The target is 16S rRNA (guanine(966)-N(2))-methyltransferase RsmD from Actinomycetota.

Target sequence, possibly a single domain: MSRIVAGRRGGQRLVMPPHDRTRPTSDRVRESAFNLIAAWAGTAGEPADTQLDRFSFLDLFAGSGAVALEAASRGAGPVVAVEKDAPTASVARRNVSTLGLAVDVVVSSVDAYLAERARRPFDIVWLDPPYALDSDAVARVGARIVESGWLAGDGLIVTERSARDVAPPWPTVLRNTWSRRYGETTLYFATQEVE

Starting nanobody, numbered sequentially along the chain: QVQLVESGGGLVQAGGSLRLSCAASGLVFRIKATGWFRQAPGKEREFVAAIRPSGTTEYADSVKGRFTISRDNSKNTQYLQMNSLKPEDTAVYYCAARHRGFSTDASEWKYWGQGTQVTVSS

Folding the sequences together gives this model.
């Protein structure tokens, strides 16, 4: 059972795709991730429903939209969720409608989406790719995010990986990196070099 | 690129009131917090108050209950209402903005206005 953890829709249920072939982010891991995001954002002392106010959020490989909706529940905006599988994107859109949160669900592959130059960068970019995408491929997505202008200069990339996977070999432009392990899952964080 | 312009400073008797304004322009969607610092002669800049677009506020202990920060999101303008002014409130007041939540450390604020003088006479 998956739920929004906190914010304006905390505790509300999410509809999941009928065929789940990945390890979805647990409610506990999602809670931990957003606590760390709030600390990075400097807003951890605020109520959860405002912690991400004015922060833009891009959820790549969005699935049911759980992460994008969590961000929106915590005040993020604009929020974009990219999902290539049309039936899965329909589930995400149903969750958006049911929860009454502002999330733009885009049916696209991540490759096609990132091939466009961004009109405006995002403050937070989330990557939760499928099992088949190895850590080298994740790092290449990170490179495209920066090269095509999708990440703000002071922005944050977050990726969830199996604890059994090696850390993504981020390109040197994503020099500031850290991680946190939660059982069988590791969260990886990356920012651009400021200087 | 964000520009900040303060107004509303001046001379006032102790116990009086002033209202400062700060208008932001440029890439305002990047701003996550705005606020006020002040600097008296021979002292370092000190935090006064801050506000986020959500309306969440923070105040220095020395001004709690006397100063109120607010904002008009439609005009990208924040206001500092200063009541019950004391001579020790005399300072140059600076509007500031940053890409993160609150901080009381002036070095963590990216954009600064020109400053407006507030003088409280006894």
């Amino acid at each position: 059972m998956s739920r929004i953890v906190a914010g304006r829709r905390g505790g509300q249920r999410l509809v999941m795709p009928p065929h789940d072939r990945t390890r979805p982010t647990s409610d506990r891991v999602r809670e931990s991730a957003f606590n760390l995001i709030a600390a990075w954002a400097g807003t951890a002392g605020e109520p959860a429903d405002t912690q991400l106010d004015r922060f833009s959020f891009l959820d790549l490989f969005a699935g049911s939209g759980a992460v994008a909706l969590e961000a929106a529940s915590r005040g993020a905006g604009p929020v974009v969720a990219v999902e290539k599988d049309a039936p899965t994107a329909s589930v995400a859109r149903r969750n958006v409608s049911t929860l009454g949160l502002a999330v733009d669900v885009v049916v696209s592959s991540v490759d096609a989406y990132l091939a466009e130059r961004a009109r405006r960068p995002f403050d937070i970019v989330w990557l939760d790719p499928p099992y088949a995408l190895d850590s080298d491929a994740v790092a290449r997505v990170g490179a495209r995010i920066v090269e095509s202008g999708w990440l703000a200069g002071d922005g944050l990339i977050v990726t969830e990986r199996s604890a059994r996977d090696v850390a993504p070999p981020w390109p040197t432009v994503l020099r500031n990196t850290w991680s946190r392990r939660y059982g069988e899952t590791t969260l990886y964080f990356a920012t651009q070099e400021v200087e | 690129q964000v520009q900040l312009v303060e107004s509303g400073g001046g001379l006032v008797q102790a116990g009086g009131s002033l209202r400062l304004s700060c208008a932001a322009s440029g890439l305002v969607f990047r701003i996550k917090a705005t606020g006020w610092f002040r600097q008296a002669p021979g002292k370092e800049r000190e935090f006064v108050a801050a506000i986020r677009p959500s309306g969440t506020t923070e105040y220095a202990d020395s001004v709690k209950g006397r100063f109120t920060i607010s904002r008009d999101n439609s005009k990208n303008t924040q206001y500092l209402q200063m009541n019950s002014l004391k001579p020790e409130d005399t300072a140059v007041y600076y509007c500031a903005a940053r890409h993160r939540g609150f901080s009381t450390d002036a070095s963590e604020w990216k954009y600064w206005g020109q400053g407006t003088q507030v003088t409280v006479s006894s």

All structures here are models of the target–binder complex, and all binding outcomes are predicted from them rather than measured.

Problem: In the binder's CDR2, Arg52 forms a salt bridge with target Glu46, rests against Thr43 and Glu46, and hydrogen-bonds to the target backbone at Thr50 and Asp53. What does p.Arg52Val do?

Solution: It is expected to reduce affinity sharply. The model finds no reliable placement for this design, plausibly because valine has neither the charge nor the hydrogen-bond donors that this acidic site calls for.

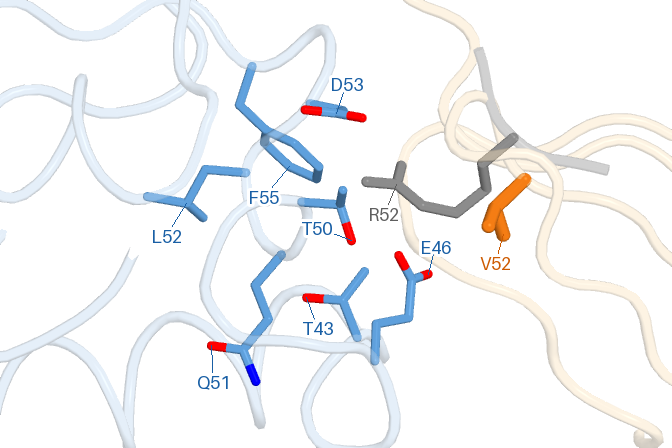
The p.Arg52Val swap, old side chain gray and new one orange, with target residues including Glu46, Thr50 and Asp53 in blue. Dashes in these pictures mark polar contacts in a single prediction; a bond that most other predictions lack is treated as absent in the text.

Problem: Lys32, in CDR1, lies against target Arg54 and Phe55 and pairs its charge with Asp123. How does p.Lys32Met fare?

Solution: This design is a far poorer predicted binder, with no dependable docking position. Methionine is roughly lysine's size but neutral, which suggests that the charged tip matters.

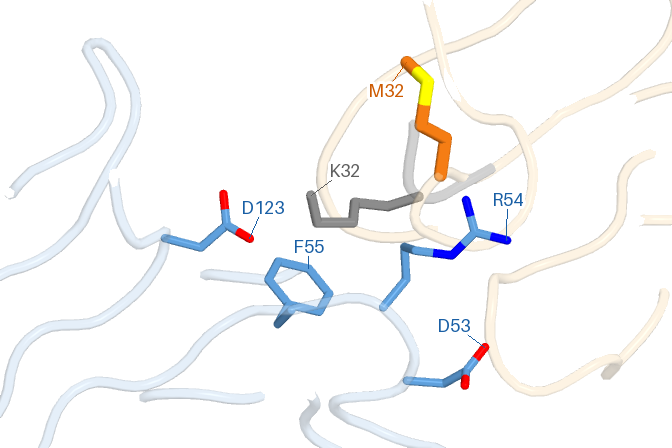
The p.Lys32Met swap, overlaid on the parent's pose, near target Arg54, Phe55 and Asp123.

Problem: Ser54, in CDR2, touches target Thr50 and Asp53, and its backbone hydrogen-bonds to the latter. What follows from p.Ser54Ala?

Solution: The swap is predicted to improve binding, and this design becomes the parent sequence. Ala54 keeps the backbone bond and contact with target Asp53, which binder Pro53 now also touches, while binder Arg52 leaves target Thr43. The hydroxyl seems dispensable, and removing it may let the loop settle more comfortably.

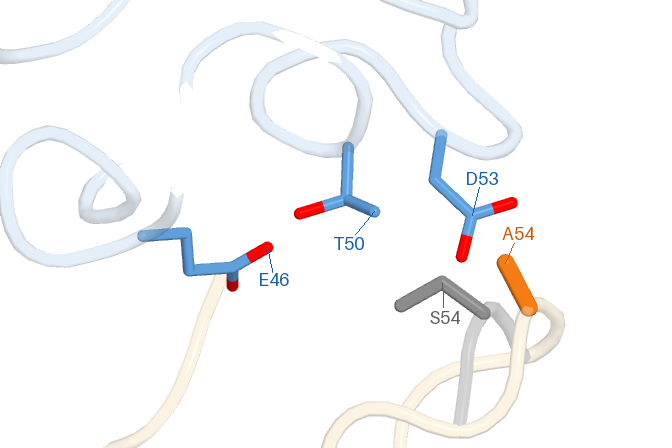
The p.Ser54Ala swap beside target Glu46, Thr50 and Asp53.

Problem: His99, in CDR3, leans on target Asp154 and hydrogen-bonds to it. What happens with p.His99Gly?

Solution: Binding is predicted to be severely impaired, and the complex cannot be modelled with confidence. Glycine removes the side chain facing target Asp154 and may also make the loop too flexible.

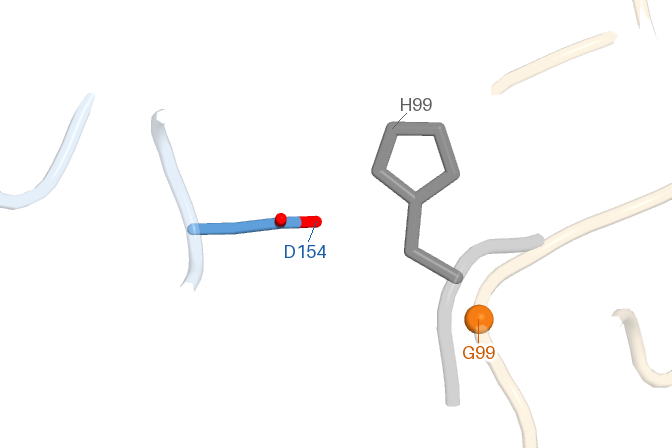
The p.His99Gly swap, overlaid on the parent's pose, with target Asp154.

Problem: Binder Ile31 grazes target Arg54, binder Arg52 and His99 engage target Glu46 and Asp154 respectively, and binder Gly101 bonds backbone to backbone with target Ala41. What about p.Ile31Tyr + p.Arg52Glu + p.His99Trp + p.Gly101Asp?

Solution: Together they are expected to reduce affinity greatly. No trustworthy arrangement emerges. Placing glutamate near target Glu46 probably causes repulsion, but the blame cannot be assigned to any one swap.

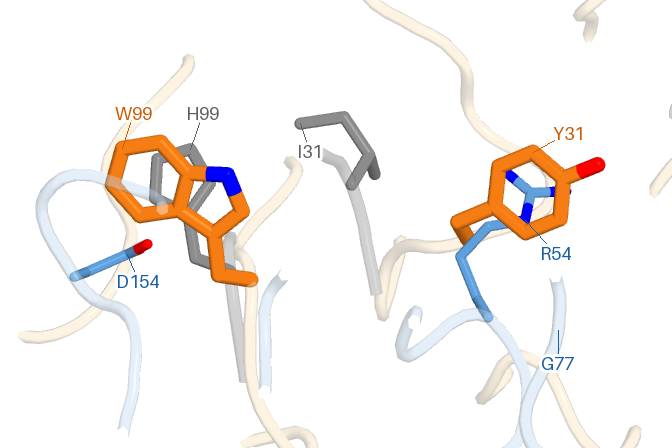
The p.His99Trp and p.Ile31Tyr swaps, overlaid on the parent's pose, with target Arg54, Gly77 and Asp154.

Problem: Pro53, in CDR2, sits against target Asp53 and Arg54. Does p.Pro53Tyr change anything?

Solution: Predicted binding is about the same, so the parent sequence stays. Tyr53 lies along target Arg54, and its backbone bonds to target Asp53. Binder Ile31 gains a backbone bond to target Arg54, binder Arg52 gains a salt bridge to target Asp53, and framework Arg71 is no longer near the like-charged Arg54. These contacts look favorable and do not explain the flat result.

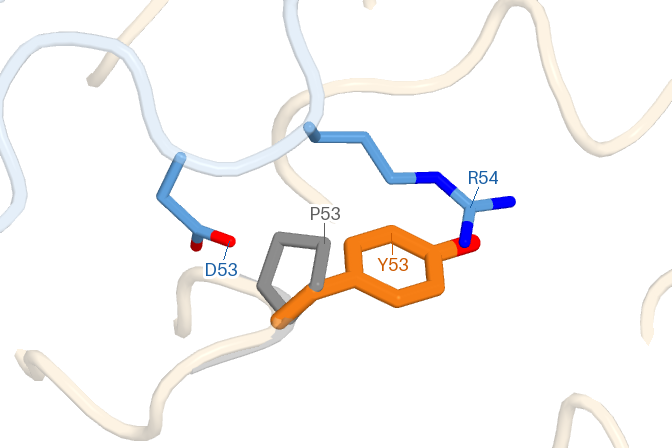
The p.Pro53Tyr swap beside target Asp53 and Arg54.

Problem: Phe29, in CDR1, rests on target Arg120 and Pro121. What does adding a hydroxyl through p.Phe29Tyr do?

Solution: Expected affinity hardly moves, and the swap is not adopted here. Tyr29 retains target Arg120 but loses Pro121, so either ring appears to serve.

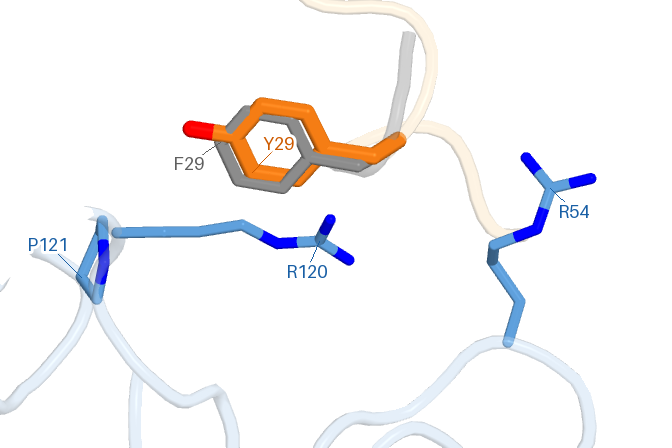
The p.Phe29Tyr swap with target Arg54, Arg120 and Pro121.

Problem: Binder Phe29 meets target Arg120 and Pro121, and binder Pro53 meets target Asp53 and Arg54. Thr34 in CDR1 and Glu58 in CDR2 have no lasting target contact. How does p.Phe29Tyr + p.Thr34Ser + p.Pro53Tyr + p.Glu58Lys compare?

Solution: It is a better predicted binder, and all four swaps join Ala54 in the parent sequence. Tyr29 rests on target Arg120. Tyr53 bonds through its backbone to target Asp53, and both touches and hydrogen-bonds to target Arg54. That arginine loses its bond to binder Val28 and its closeness to binder Arg71, while binder Thr56 eases off target Glu46.

Ser34 and Lys58 make no stable contact, although lysine might suit the acidic surface from a distance. Each tyrosine alone is neutral, so the gain may come from their pairing, the other swaps, or both.

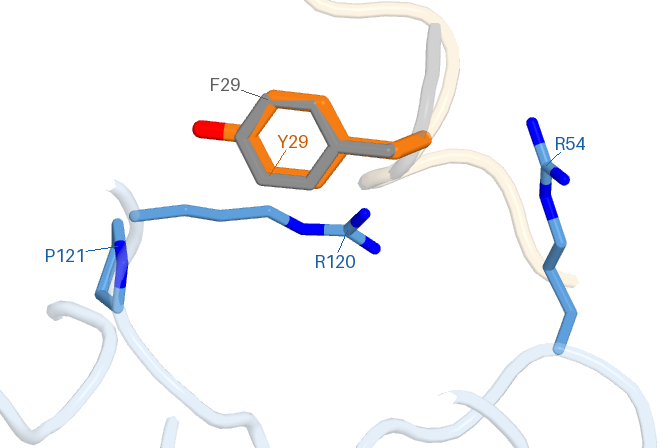
The p.Phe29Tyr swap in the combined design, with target Arg54, Arg120 and Pro121.

Problem: Binder Tyr29 touches target Arg120, and binder Arg30 forms a salt bridge with target Asp154. Target Arg54 is brushed by binder Ile31 and hydrogen-bonded by Tyr53. What comes of p.Tyr29Ala + p.Arg30Gly + p.Ile31Leu + p.Tyr53Phe?

Solution: The set is predicted to impair binding. Binder Val28, Ala29 and Leu31 gain backbone bonds to target Arg54, and Phe53 still lies against it without hydrogen-bonding to it. Gone are the Arg120 contact, the Arg30 salt bridge, and bonds from binder Arg52 and Arg100 to the target backbone at Thr50 and Trp40. The losses presumably outweigh the gains, though none is isolated.

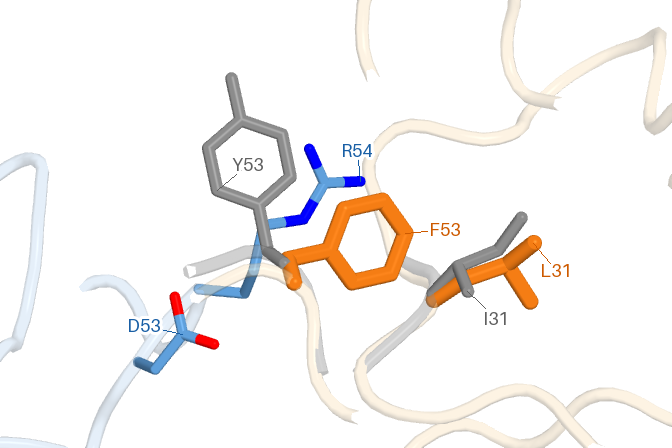
The p.Tyr53Phe and p.Ile31Leu swaps beside target Asp53 and Arg54.

Problem: Thr56, in CDR2, only skims target Glu46 and Thr50. What is the effect of p.Thr56Ile?

Solution: Predicted affinity is essentially unchanged, and the parent sequence stands. Ile56 presses on both residues, binder Ala54 reaches target Thr50, and binder Val28 regains its backbone bond to target Arg54. Extra hydrophobic contact may be worth little on this polar patch.

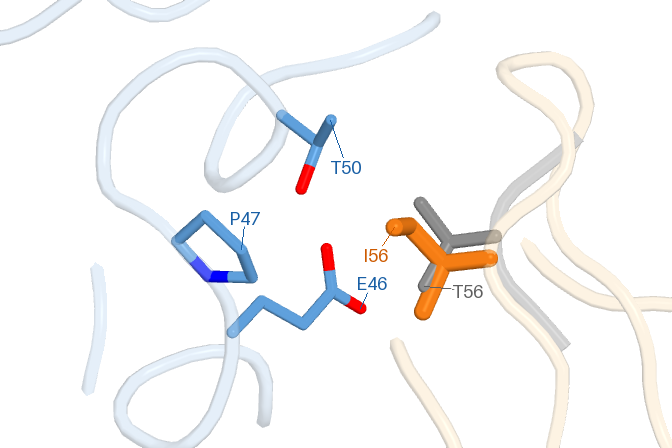
The p.Thr56Ile swap with target Glu46, Pro47 and Thr50.

Problem: Binder Lys32 engages target Arg54, Phe55 and Asp123, and binder Gly101 bonds to target Ala41. Binder Thr56 and Phe102 lightly touch the patch around target Glu46. Where does p.Lys32Pro + p.Thr56Asn + p.Gly101Ser + p.Phe102Gly lead?

Solution: It gives a much poorer predicted binder whose position on the target is uncertain. Losing the lysine's charge could suffice, as the methionine design suggests, but the proline and glycine changes may also reshape the loops.

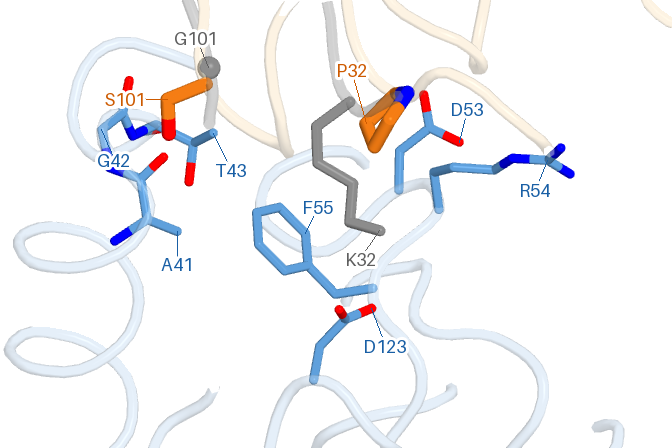
The p.Lys32Pro and p.Gly101Ser swaps, overlaid on the parent's pose, near target Ala41, Arg54, Phe55 and Asp123.

Problem: Binder Arg52 still pairs with target Glu46 and bonds to the backbone of target Thr50 and Asp53. How does a neutral, polar replacement, p.Arg52Asn, perform?

Solution: It is expected to reduce affinity steeply. Asn52 touches and hydrogen-bonds to Glu46, but arginine's salt bridge and backbone links vanish. Binder Tyr53 and Ala54 also lose their bonds to target Asp53. Arginine's length and charge probably help seat the whole loop.

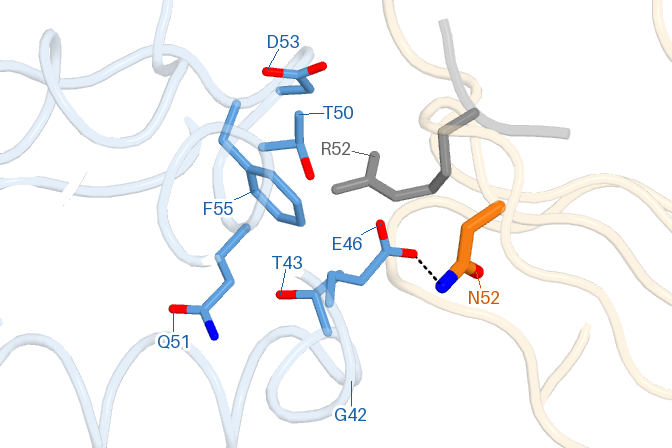
The p.Arg52Asn swap among target Thr43, Glu46, Thr50 and Asp53.

Problem: Binder His99 contacts and hydrogen-bonds to target Asp154. What should we expect from p.His99Thr?

Solution: Predicted binding holds level, and the parent sequence keeps histidine. Thr99 preserves the hydrogen bond without the close fit, and binder Tyr29 picks up target Pro121. Set beside glycine, this suggests that a hydrogen-bonding side chain matters more than the ring.

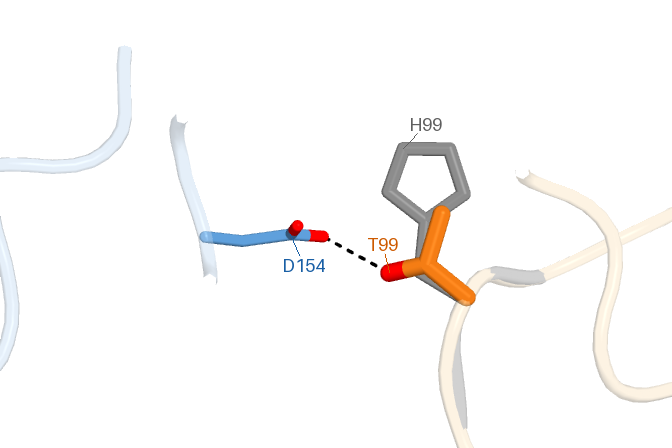
The p.His99Thr swap facing target Asp154.

Problem: Return to binder Thr56, at the fringe of target Glu46 and Thr50. What does the similarly sized p.Thr56Val do?

Solution: It makes no appreciable difference to expected affinity and is not kept. Val56 fits against both residues, while target Arg54 trades its hydrogen bond with binder Tyr53 for one with the Val28 backbone. As with isoleucine, closer contact here seems to add little.

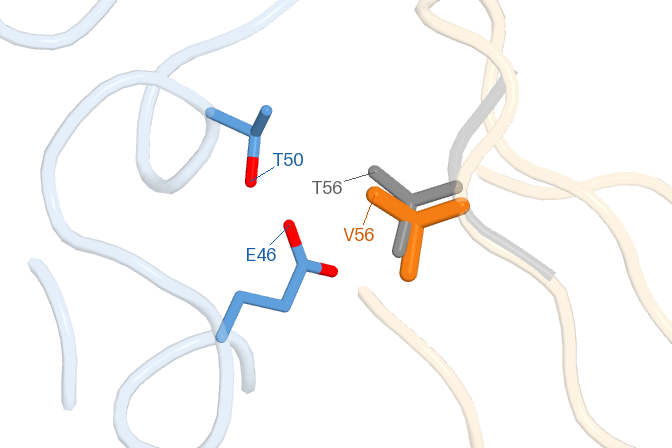
The p.Thr56Val swap beside target Glu46 and Thr50.

Problem: Binder Arg30 and Arg100 form salt bridges with target Asp154, as binder Arg52 does with target Glu46. Arg100 also lies on target Trp40 and Ala41 and bonds to the backbone of Trp40 and Asp154, while binder Phe102 grazes target Gly42 and Glu46. What results from p.Arg30Lys + p.Arg52Ile + p.Arg100Val + p.Phe102His?

Solution: These swaps are predicted to impair binding heavily. Ile52 still touches target Glu46, and Val100 meets target Trp40, Ala41 and Phe55, but Lys30 and His102 find no steady partner. The arginines' salt bridges disappear, along with the CDR2 backbone bonds to target Asp53. Nonpolar contact apparently cannot replace that network, though each swap's share is unknown.

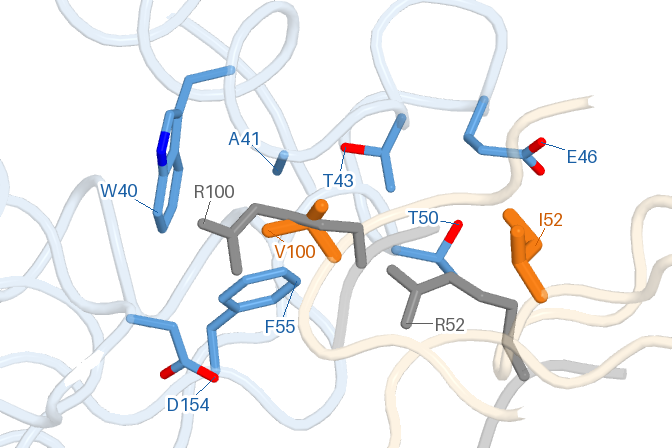
The p.Arg100Val and p.Arg52Ile swaps near target Trp40, Ala41, Glu46, Phe55 and Asp154.

The best design overall carries p.Phe29Tyr + p.Thr34Ser + p.Pro53Tyr + p.Ser54Ala + p.Glu58Lys. It is a far better predicted binder than the start, with a confidently modelled interface.

Final sequence: QVQLVESGGGLVQAGGSLRLSCAASGLVYRIKASGWFRQAPGKEREFVAAIRYAGTTKYADSVKGRFTISRDNSKNTQYLQMNSLKPEDTAVYYCAARHRGFSTDASEWKYWGQGTQVTVSS

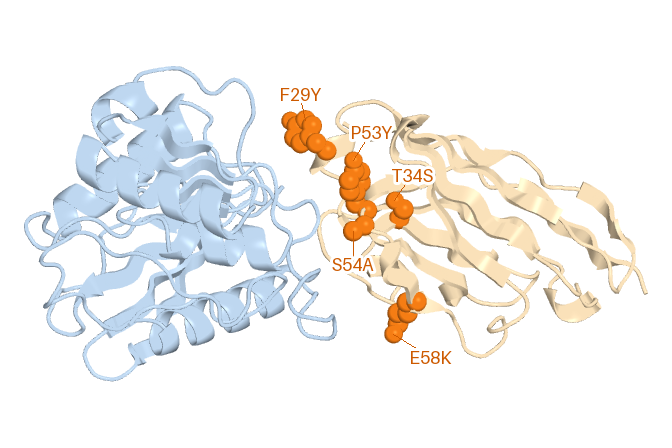
The final complex, target pale blue and binder pale orange, with side chains that differ from the start as orange spheres.

The predictions favor a binder that meets this target's acidic loops with long, positive side chains, above all Lys32 for target Asp123 and Arg52 for target Glu46 and the nearby backbone. Binder Arg30 and Arg100 pair with target Asp154, and binder Gly101 bonds to target Ala41, although these are changed only in groups.

Elsewhere on the binder, the models prefer a hydrogen-bonding side chain such as histidine or threonine at 99 and alanine over serine at 54. Either phenylalanine or tyrosine serves at 29, and the benefit of Tyr29, Ser34, Tyr53 and Lys58 appears only as a set. Position 56 accepts valine or isoleucine without gain. The predictions argue against neutralizing 32 or 52, placing glycine at 99, or trading salt bridges for nonpolar contact.